# Nanobody substitutions at the interface with a DUF1934 family protein

The target was a DUF1934 family protein from Carnobacteriaceae.

Target sequence: MRKVKINFISTIKQENVLKVKKEYIGHLIEKNHCYYLRYKDAEYGKVTVKYDKVTHTITCLWENHHVKRMVFSMEYVTEMLYQLPQSHLLLDVHTMMLNVDIFEDLLKKIVFAYQLKEKDDIFGEYTIQYDIRPC

Starting nanobody, numbered sequentially like the target: QVQLQESGGGLVQAGGSLRLSCAASGSIDSGYAMDWDRQAPGKQRELVATILGFGFRYYADSVKGRFTISRDNAKNTVYLQMNSLKPEDTAVYYCNANRVNSDDSIEVYWGQGTQVTVSS

In silico complex, binder last:
């Protein structure tokens, strides 16, 4: 387990472009061919970002979010469950780009882009970037 | 505690427009989703639109292309712009603010509703 400084950038393109930038102090864990990035967000609680080197997939888990889990894969479409007060939405996650930079066994950067769809309707395009450095 | 106040309802002719507002008192961060639901007489309440604090927006099929949800975080206010209104849109429109907790329970605050009536 290693203490890290995390720069997070999210770009959201629906009707308008919104960019969110945040900085965190968290931990990087390497276990069983996976990297786990863990931090706390003031609004979403505990966040885990898992990169699986074997499958080339990203799994995101949020403690306090209407979406508890998302999986990103260039090989197949995944599903996202959005919680509503009395129901839920199932949206398809289409990963368009997934790049991971590892230098000397340290996870340095994760960048991925995806579209959320319901059937043929595209709800938006998202780009997520993590820059990670020891601290 | 969160209290919600809807406004902007009324009577409008088919093809017309209305803008609903929902102002939240208390602390609403971007972890809260803001929803518009509606309930027509004799029908169950249905989701119309939702917006999360980071701009995720979803619309029911019956209103896609006609309704737009937006959020002003500085004013703690969510809006529903309703264009090309049809008699089928006649309902009480309810605002809610909701957040998912770590135990998967959902914290929900409802407004009292505003009547929208669309005449032919």
């Amino acid at each position: 387990m290693r203490k890290v400084k995390i720069n997070f950038i999210s770009t959201i393109k629906q009707e308008n472009v919104l960019k969110v930038k945040k900085e965190y102090i968290g931990h990087l864990i390497e276990k069983n061919h996976c990297y786990y990035l863990r931090y706390k967000d003031a609004e979403y609680g505990k966040v885990t970002v898992k990169y699986d080197k074997v499958t080339h997939t990203i799994t995101c888990l949020w403690e306090n979010h209407h979406v508890k889990r998302m999986v990103f894969s260039m090989e197949y479409v995944t599903e996202m469950l959005y919680q509503l007060p009395q129901s839920h939405l199932l949206l398809d996650v289409h990963t368009m780009m997934l790049n991971v930079d590892i230098f000397e066994d340290l996870l340095k950067k994760i960048v991925f882009a995806y579209q959320l769809k319901e059937k043929d309707d595209i709800f938006g395009e998202y780009t997520i970037q993590y820059d990670i450095r020891p601290c | 505690q969160v209290q919600l106040q809807e406004s902007g309802g009324g009577l409008v002719q088919a093809g017309g427009s209305l803008r609903l507002s929902c102002a939240a008192s208390g602390s609403i961060d971007s972890g809260y989703a803001m929803d518009w639901d509606r309930q027509a007489p004799g029908k169950q309440r249905e989701l119309v639109a939702t917006i999360l604090g980071f701009g995720f927006r979803y619309y029911a099929d019956s209103v896609k292309g006609r309704f737009t949800i937006s959020r002003d975080n500085a004013k703690n206010t969510v809006y529903l712009q309703m264009n090309s209104l049809k008699p089928e849109d006649t309902a009480v429109y309810y605002c809610n603010a909701n957040r998912v907790n770590s135990d998967d329970s959902i914290e929900v605050y409802w407004g009292q509703g505003t009547q929208v009536t669309v005449s032919s």

Every structure here was computed, and every change in binding is a prediction rather than a measurement.

## CDR2 and the loop around target E43

The first mutant combined Y58S in CDR2 with D104G in CDR3 and was predicted to bind far worse than the starting design. Y58 had rested against target L89, E118 and F123 and hydrogen-bonded to E118, while D104 had formed a salt bridge with target K68. Serine lacks the ring and glycine the charge, but the mutant could not be placed reliably, so the two losses could not be separated.

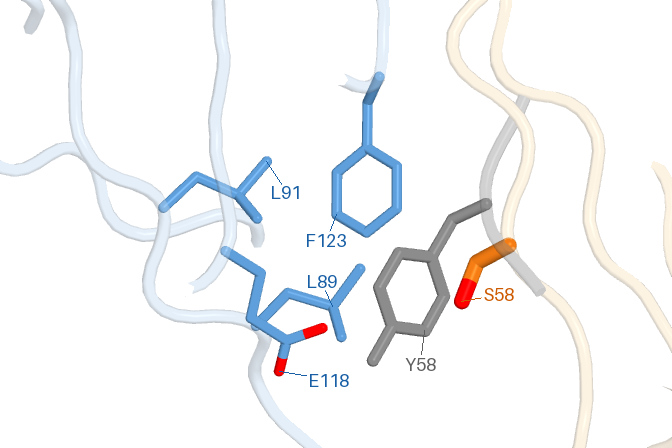
Y58S near target L89, L91, E118 and F123, with the old side chain gray, the new one orange and target residues blue. These views use one predicted model apiece and draw its polar contacts as dashes; some don't hold up in repeat predictions, and the text doesn't count them.

S30Y, in CDR1, was predicted to bind better and became the working design. The serine had hydrogen-bonded to target E43. The tyrosine lay against target K22, D41, E43 and Y44 and hydrogen-bonded to K22 and D41, so the site appeared to suit a broad ring with a polar tip. Elsewhere, binder R99 gained a salt bridge with target E43.

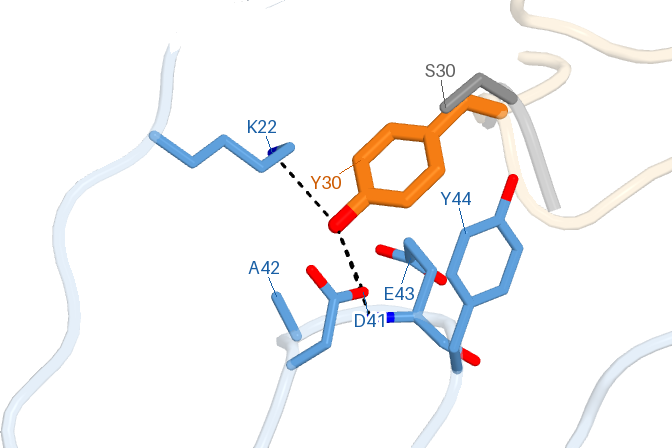
S30Y among target K22, D41, A42, E43 and Y44.

With R99L in CDR3, predicted binding was far worse, and no dependable pose emerged. The arginine had engaged target E43 through both a salt bridge and a hydrogen bond to its backbone. A leucine side chain can supply neither, which suggested that this polar link was an anchor.

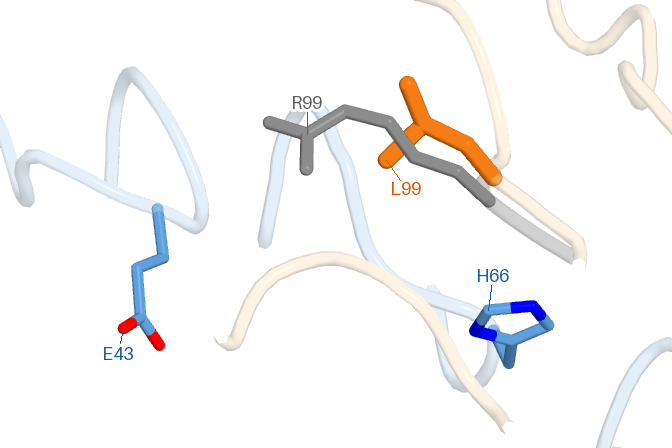
R99L beside target E43 and H66.

## CDR1 and the target's histidine loop

A mutant carrying Y30E and A33L in CDR1 and V100T in CDR3 was predicted to bind far worse. E30 gave up the tyrosine's contacts and only grazed target E43, a fellow acid. L33 kept the alanine's contact with target H66 and also reached Y82. T100 stayed against target H65 and H66 and hydrogen-bonded to the H65 backbone, but lost Q83. The missing ring was a plausible cause, though not an isolated one.

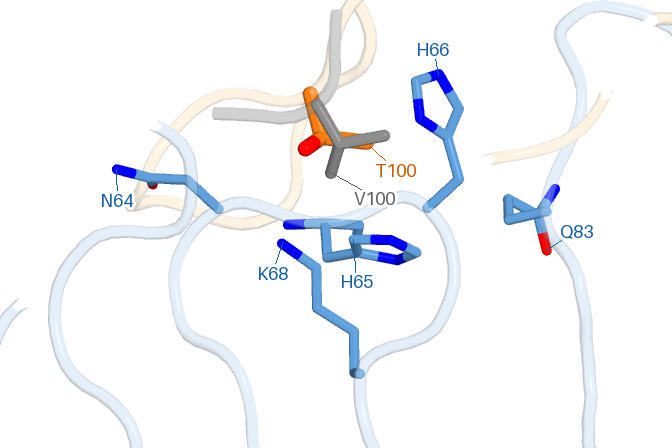
V100T with target N64, H65, H66, K68 and Q83.

D29N and D35M in CDR1, together with R99Q, gave worse predicted binding. N29 replaced a like-charge approach to target E43 with a hydrogen bond, and M35 settled against target P85, which the aspartate had scarcely reached. Q99, however, only brushed target E43 and H66. Losing the arginine's salt bridge probably outweighed those gains, and binder K64 also lost its bridge to target E118.

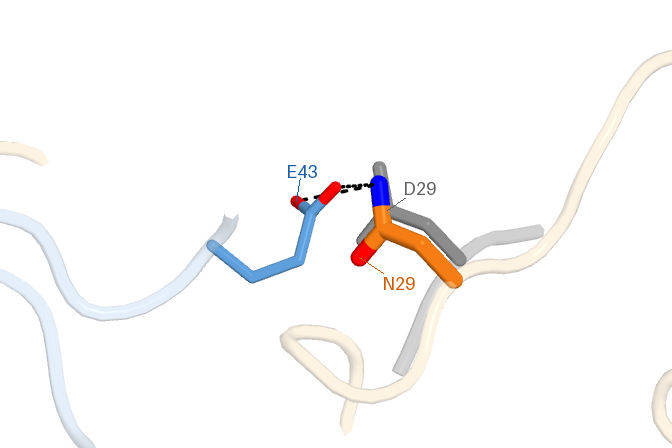
D29N next to target E43.

The pair Y30T and V100I was predicted to bind worse. I100 met the same target residues as valine, H65, H66 and Q83, so its extra carbon found no new partner. T30 hydrogen-bonded to target E43 but left K22, D41 and Y44, and binder R99 lost its salt bridge. The contacts pointed mainly to position 30.

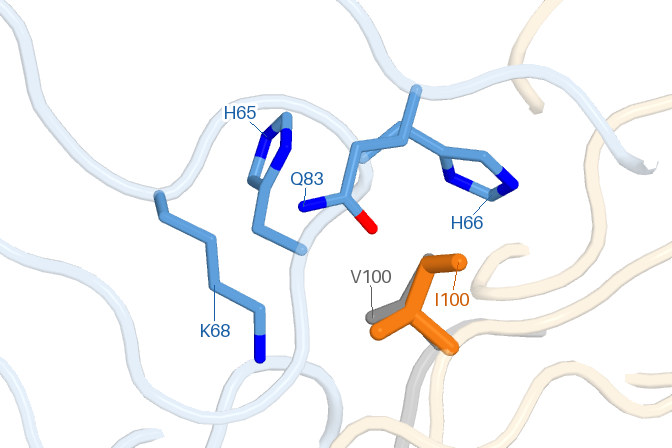
V100I with target H65, H66, K68 and Q83.

When D35F accompanied V100T, the mutant was predicted to bind far worse and had no trustworthy pose. D35 had sat at the margin of target L84 and P85, where a rigid ring may have lacked room. Threonine also introduced a hydroxyl where valine had lain against the target's histidines, and either change could have been responsible.

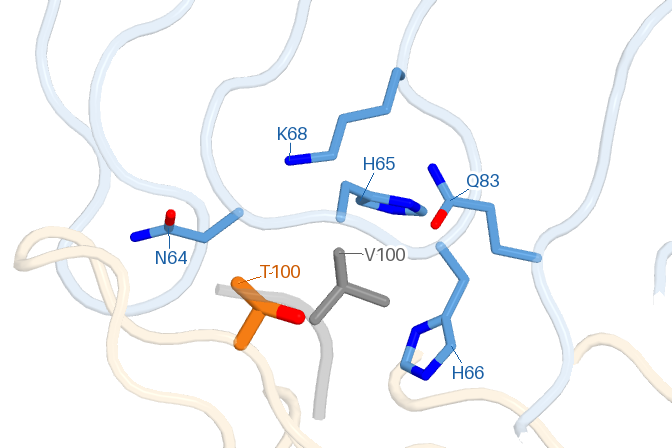
V100T, overlaid on the working design's pose, with target N64, H65, H66, K68 and Q83.

Combining D29S and Y30S with I106Y in CDR3 led to far worse predicted binding. S29 hydrogen-bonded to target E43. Y106 extended the isoleucine's contact with target P85 to Q83 and L84, bonding to the L84 backbone. S30, though, made only glancing contact with target E43 and Y44, and the R99 salt bridge disappeared. The new contacts apparently did not make up for removing the ring.

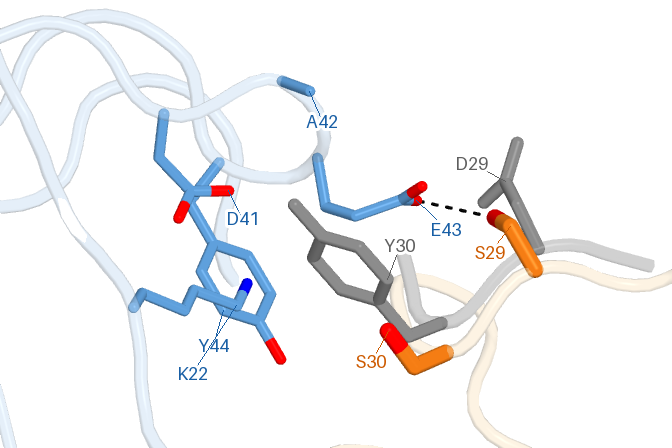
Y30S and D29S near target K22, D41, A42, E43 and Y44.

## The flanks of CDR2 and CDR3

A mutant with A33G in CDR1, L52A in CDR2 and N101S in CDR3 was predicted to bind better, and all three substitutions entered the working design. G33 largely withdrew from target H66, and A52 retained only a trace of Y82 where leucine had contacted both. S101 preserved the backbone hydrogen bond to target K68, which needs no particular side chain. Binder I106 picked up target L84 as framework L47 released it. Smaller side chains may have let the loops settle more comfortably, but the contacts did not clearly explain the gain.

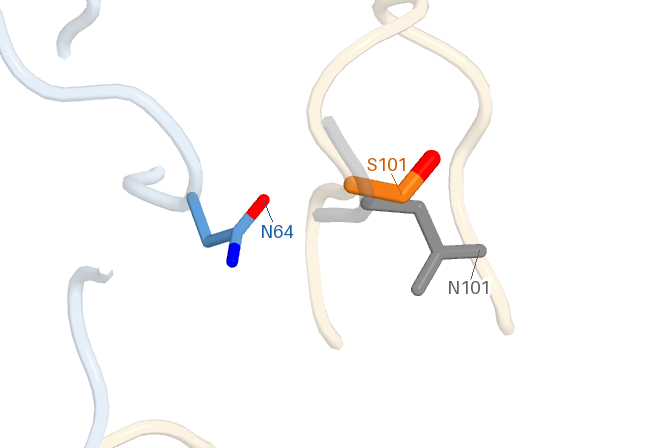
N101S beside target N64.

Predicted binding was far worse for D35Y combined with R57Y and Y59R in CDR2. R57 had formed a salt bridge with target E15 and a backbone hydrogen bond to Q14, and Y59 had also hydrogen-bonded to E15. The mutant altered both partners of that glutamate while again placing a ring at position 35. Without a credible pose, no one substitution could be blamed.

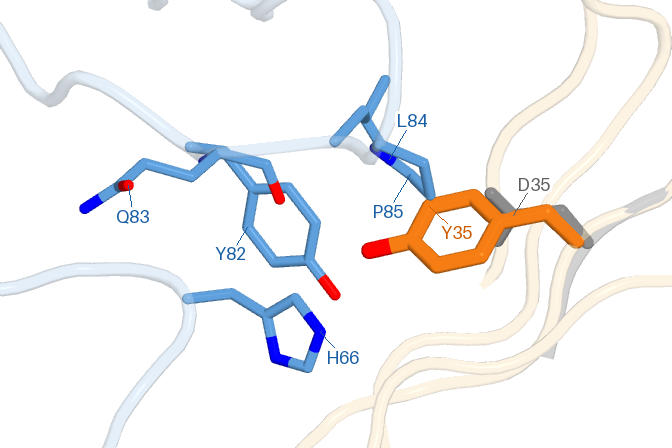
D35Y, overlaid on the working design's pose, with target H66, Y82, Q83, L84 and P85.

D29S paired with R99P was predicted to bind far worse, again with no reliable placement. Serine removed an acid near target E43, but proline abolished the salt bridge to that residue and would have constrained the CDR3 backbone. Given the result for R99L alone, position 99 was the likelier cause.

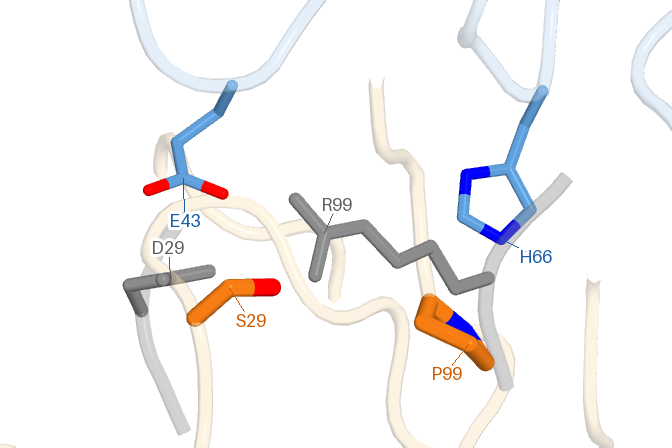
R99P and D29S, overlaid on the working design's pose, with target E43 and H66.

The mutant with Y59L and S102D was predicted to bind worse. L59 abandoned target E15 and only skimmed F123, and binder R57 lost its salt bridge to E15 too. In CDR3, S102 had rested against target E63 and bonded through the backbone to N64. D102 still hydrogen-bonded to N64 but brought a negative charge close to E63. Both substitutions seemed poorly matched to these acidic patches.

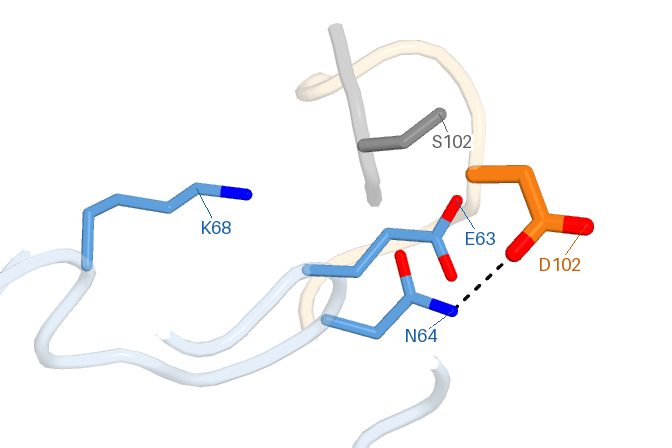
S102D with target E63, N64 and K68.

Y30F, with N96M and V100Y in CDR3, gave far worse predicted binding. M96 made fuller contact with target P85, and Y100 added target N64 and K68 to the valine's partners and hydrogen-bonded to Q83. F30, lacking the hydroxyl, lost target K22 and D41 and lay against V20, with a backbone hydrogen bond to Y44. In CDR2, Y58 parted from target E118 and R57 lost its bond to Q14. Extra bulk in CDR3 may have shifted the binder at the expense of established contacts.

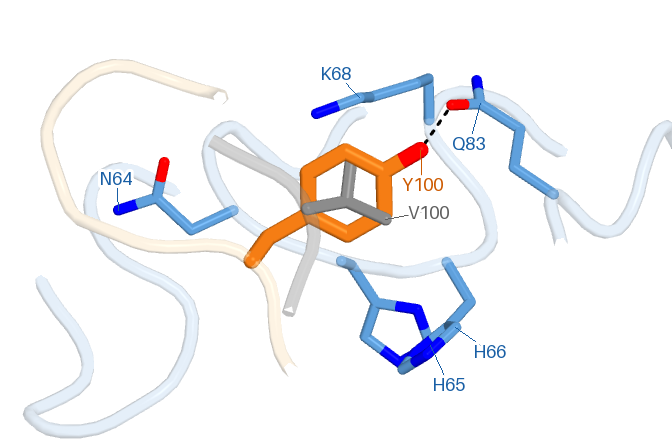
V100Y with target N64, H65, H66, K68 and Q83.

## The charged rim and the tip of CDR2

D29S together with D104S was predicted to bind better and became the working design. S29 stayed against target E43, exchanging charge repulsion for a hydrogen bond. S104 surrendered the salt bridge with target K68 and remained only loosely near K68 and Q83. Relief of repulsion was the more evident explanation, although neither substitution was tested alone. The K68 bridge was dispensable here, which implicated Y58S in the first mutant's result.

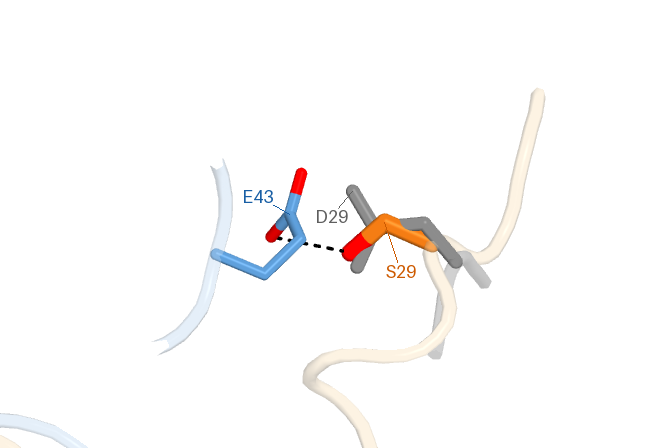
D29S next to target E43.

For Y30Q, G55E and S104T, the prediction was far worse binding. Q30 lost the tyrosine's hydrogen bonds and merely grazed target V20, E43 and Y44. In CDR2, E55 pressed a charged side chain against the hydrophobic target residues I12 and L18, which glycine had hardly reached. It gained a backbone hydrogen bond to target Q14, while binder R57 lost its own, along with the E15 salt bridge. T104 remained as peripheral as serine, leaving the other two substitutions as the likelier causes.

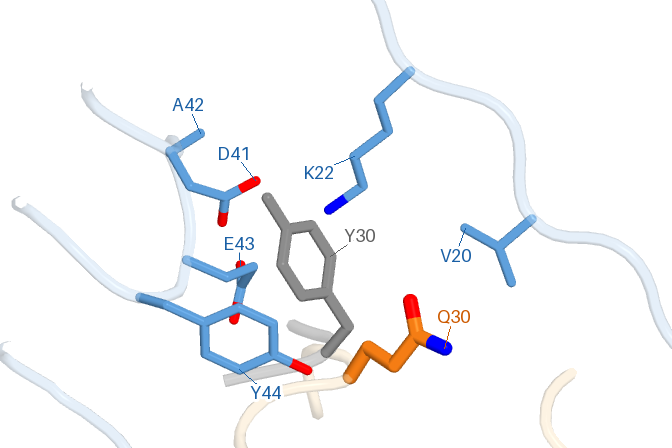
Y30Q among target V20, K22, D41, A42, E43 and Y44.

F54L, in CDR2, was predicted to bind about as well as the working design and was not carried forward. Phenylalanine had contacted target H65 and Y82, whereas leucine turned to V20 and Y44. This region apparently offered alternative surfaces for a hydrophobic side chain, aromatic or not.

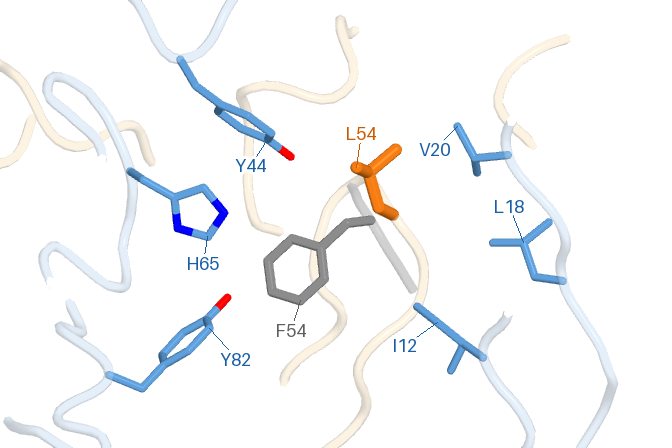
F54L among target I12, L18, V20, Y44, H65 and Y82.

A mutant combining G55A, F56Q and S104V was predicted to bind far worse and yielded no convincing pose. F56 had nestled among target Y82, L89, L91 and L116, a hydrophobic patch ill suited to glutamine's amide. That was the most plausible cause, although a methyl group at position 55 or valine at the peripheral position 104 could have contributed.

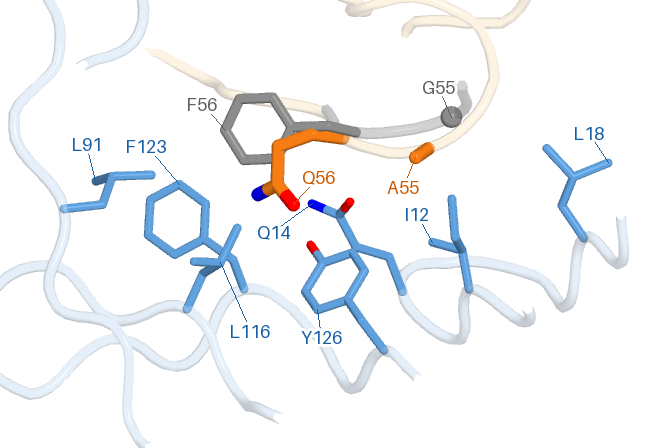
F56Q and G55A, overlaid on the working design's pose, with target I12, Q14, L18, L91, L116, F123 and Y126.

## The assembled interface

The best design carried D29S, S30Y, A33G, L52A, N101S and D104S. It was predicted to bind far better than the starting nanobody, and its interface was modelled with confidence.

Final sequence: QVQLQESGGGLVQAGGSLRLSCAASGSISYGYGMDWDRQAPGKQRELVATIAGFGFRYYADSVKGRFTISRDNAKNTVYLQMNSLKPEDTAVYYCNANRVSSDSSIEVYWGQGTQVTVSS

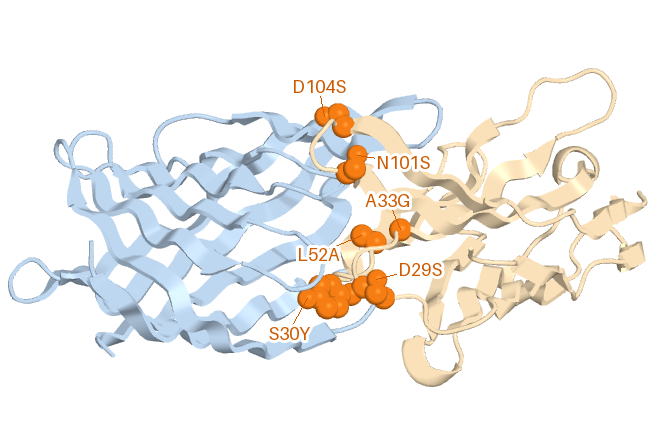
The final complex, with the target pale blue, the binder pale orange and side chains that differ from the start as orange spheres.

## What the target asked of a binder

The clearest preferences, supported by single substitutions, lay around target E43. The predictions favored tyrosine at binder position 30, with its ring against the loop and its hydroxyl available to target K22 and D41, and arginine at 99 to pair with E43. A small, neutral hydrogen-bonding residue at 29 suited the same site.

In CDR2, on the evidence of combined substitutions, the predictions favored keeping F56 in the patch formed by target Y82, L89, L91 and L116, Y58 against target E118 and F123, and R57 and Y59 beside target E15. Position 54 accepted phenylalanine or leucine. In CDR3, they favored valine at 100 against target H65 and H66, while I106 and V108 covered target P85. Small residues at 33, 52 and 101 were favored as a group, and position 104 needed no charge.

The predictions argued against replacing Y30 or R99, putting a polar residue at 56, or placing acids near target E43 and E63. Every mutant that enlarged position 35 or 55 also had worse predicted binding, though always alongside other substitutions. New contacts elsewhere did not compensate for disturbing the aromatic and charged anchors.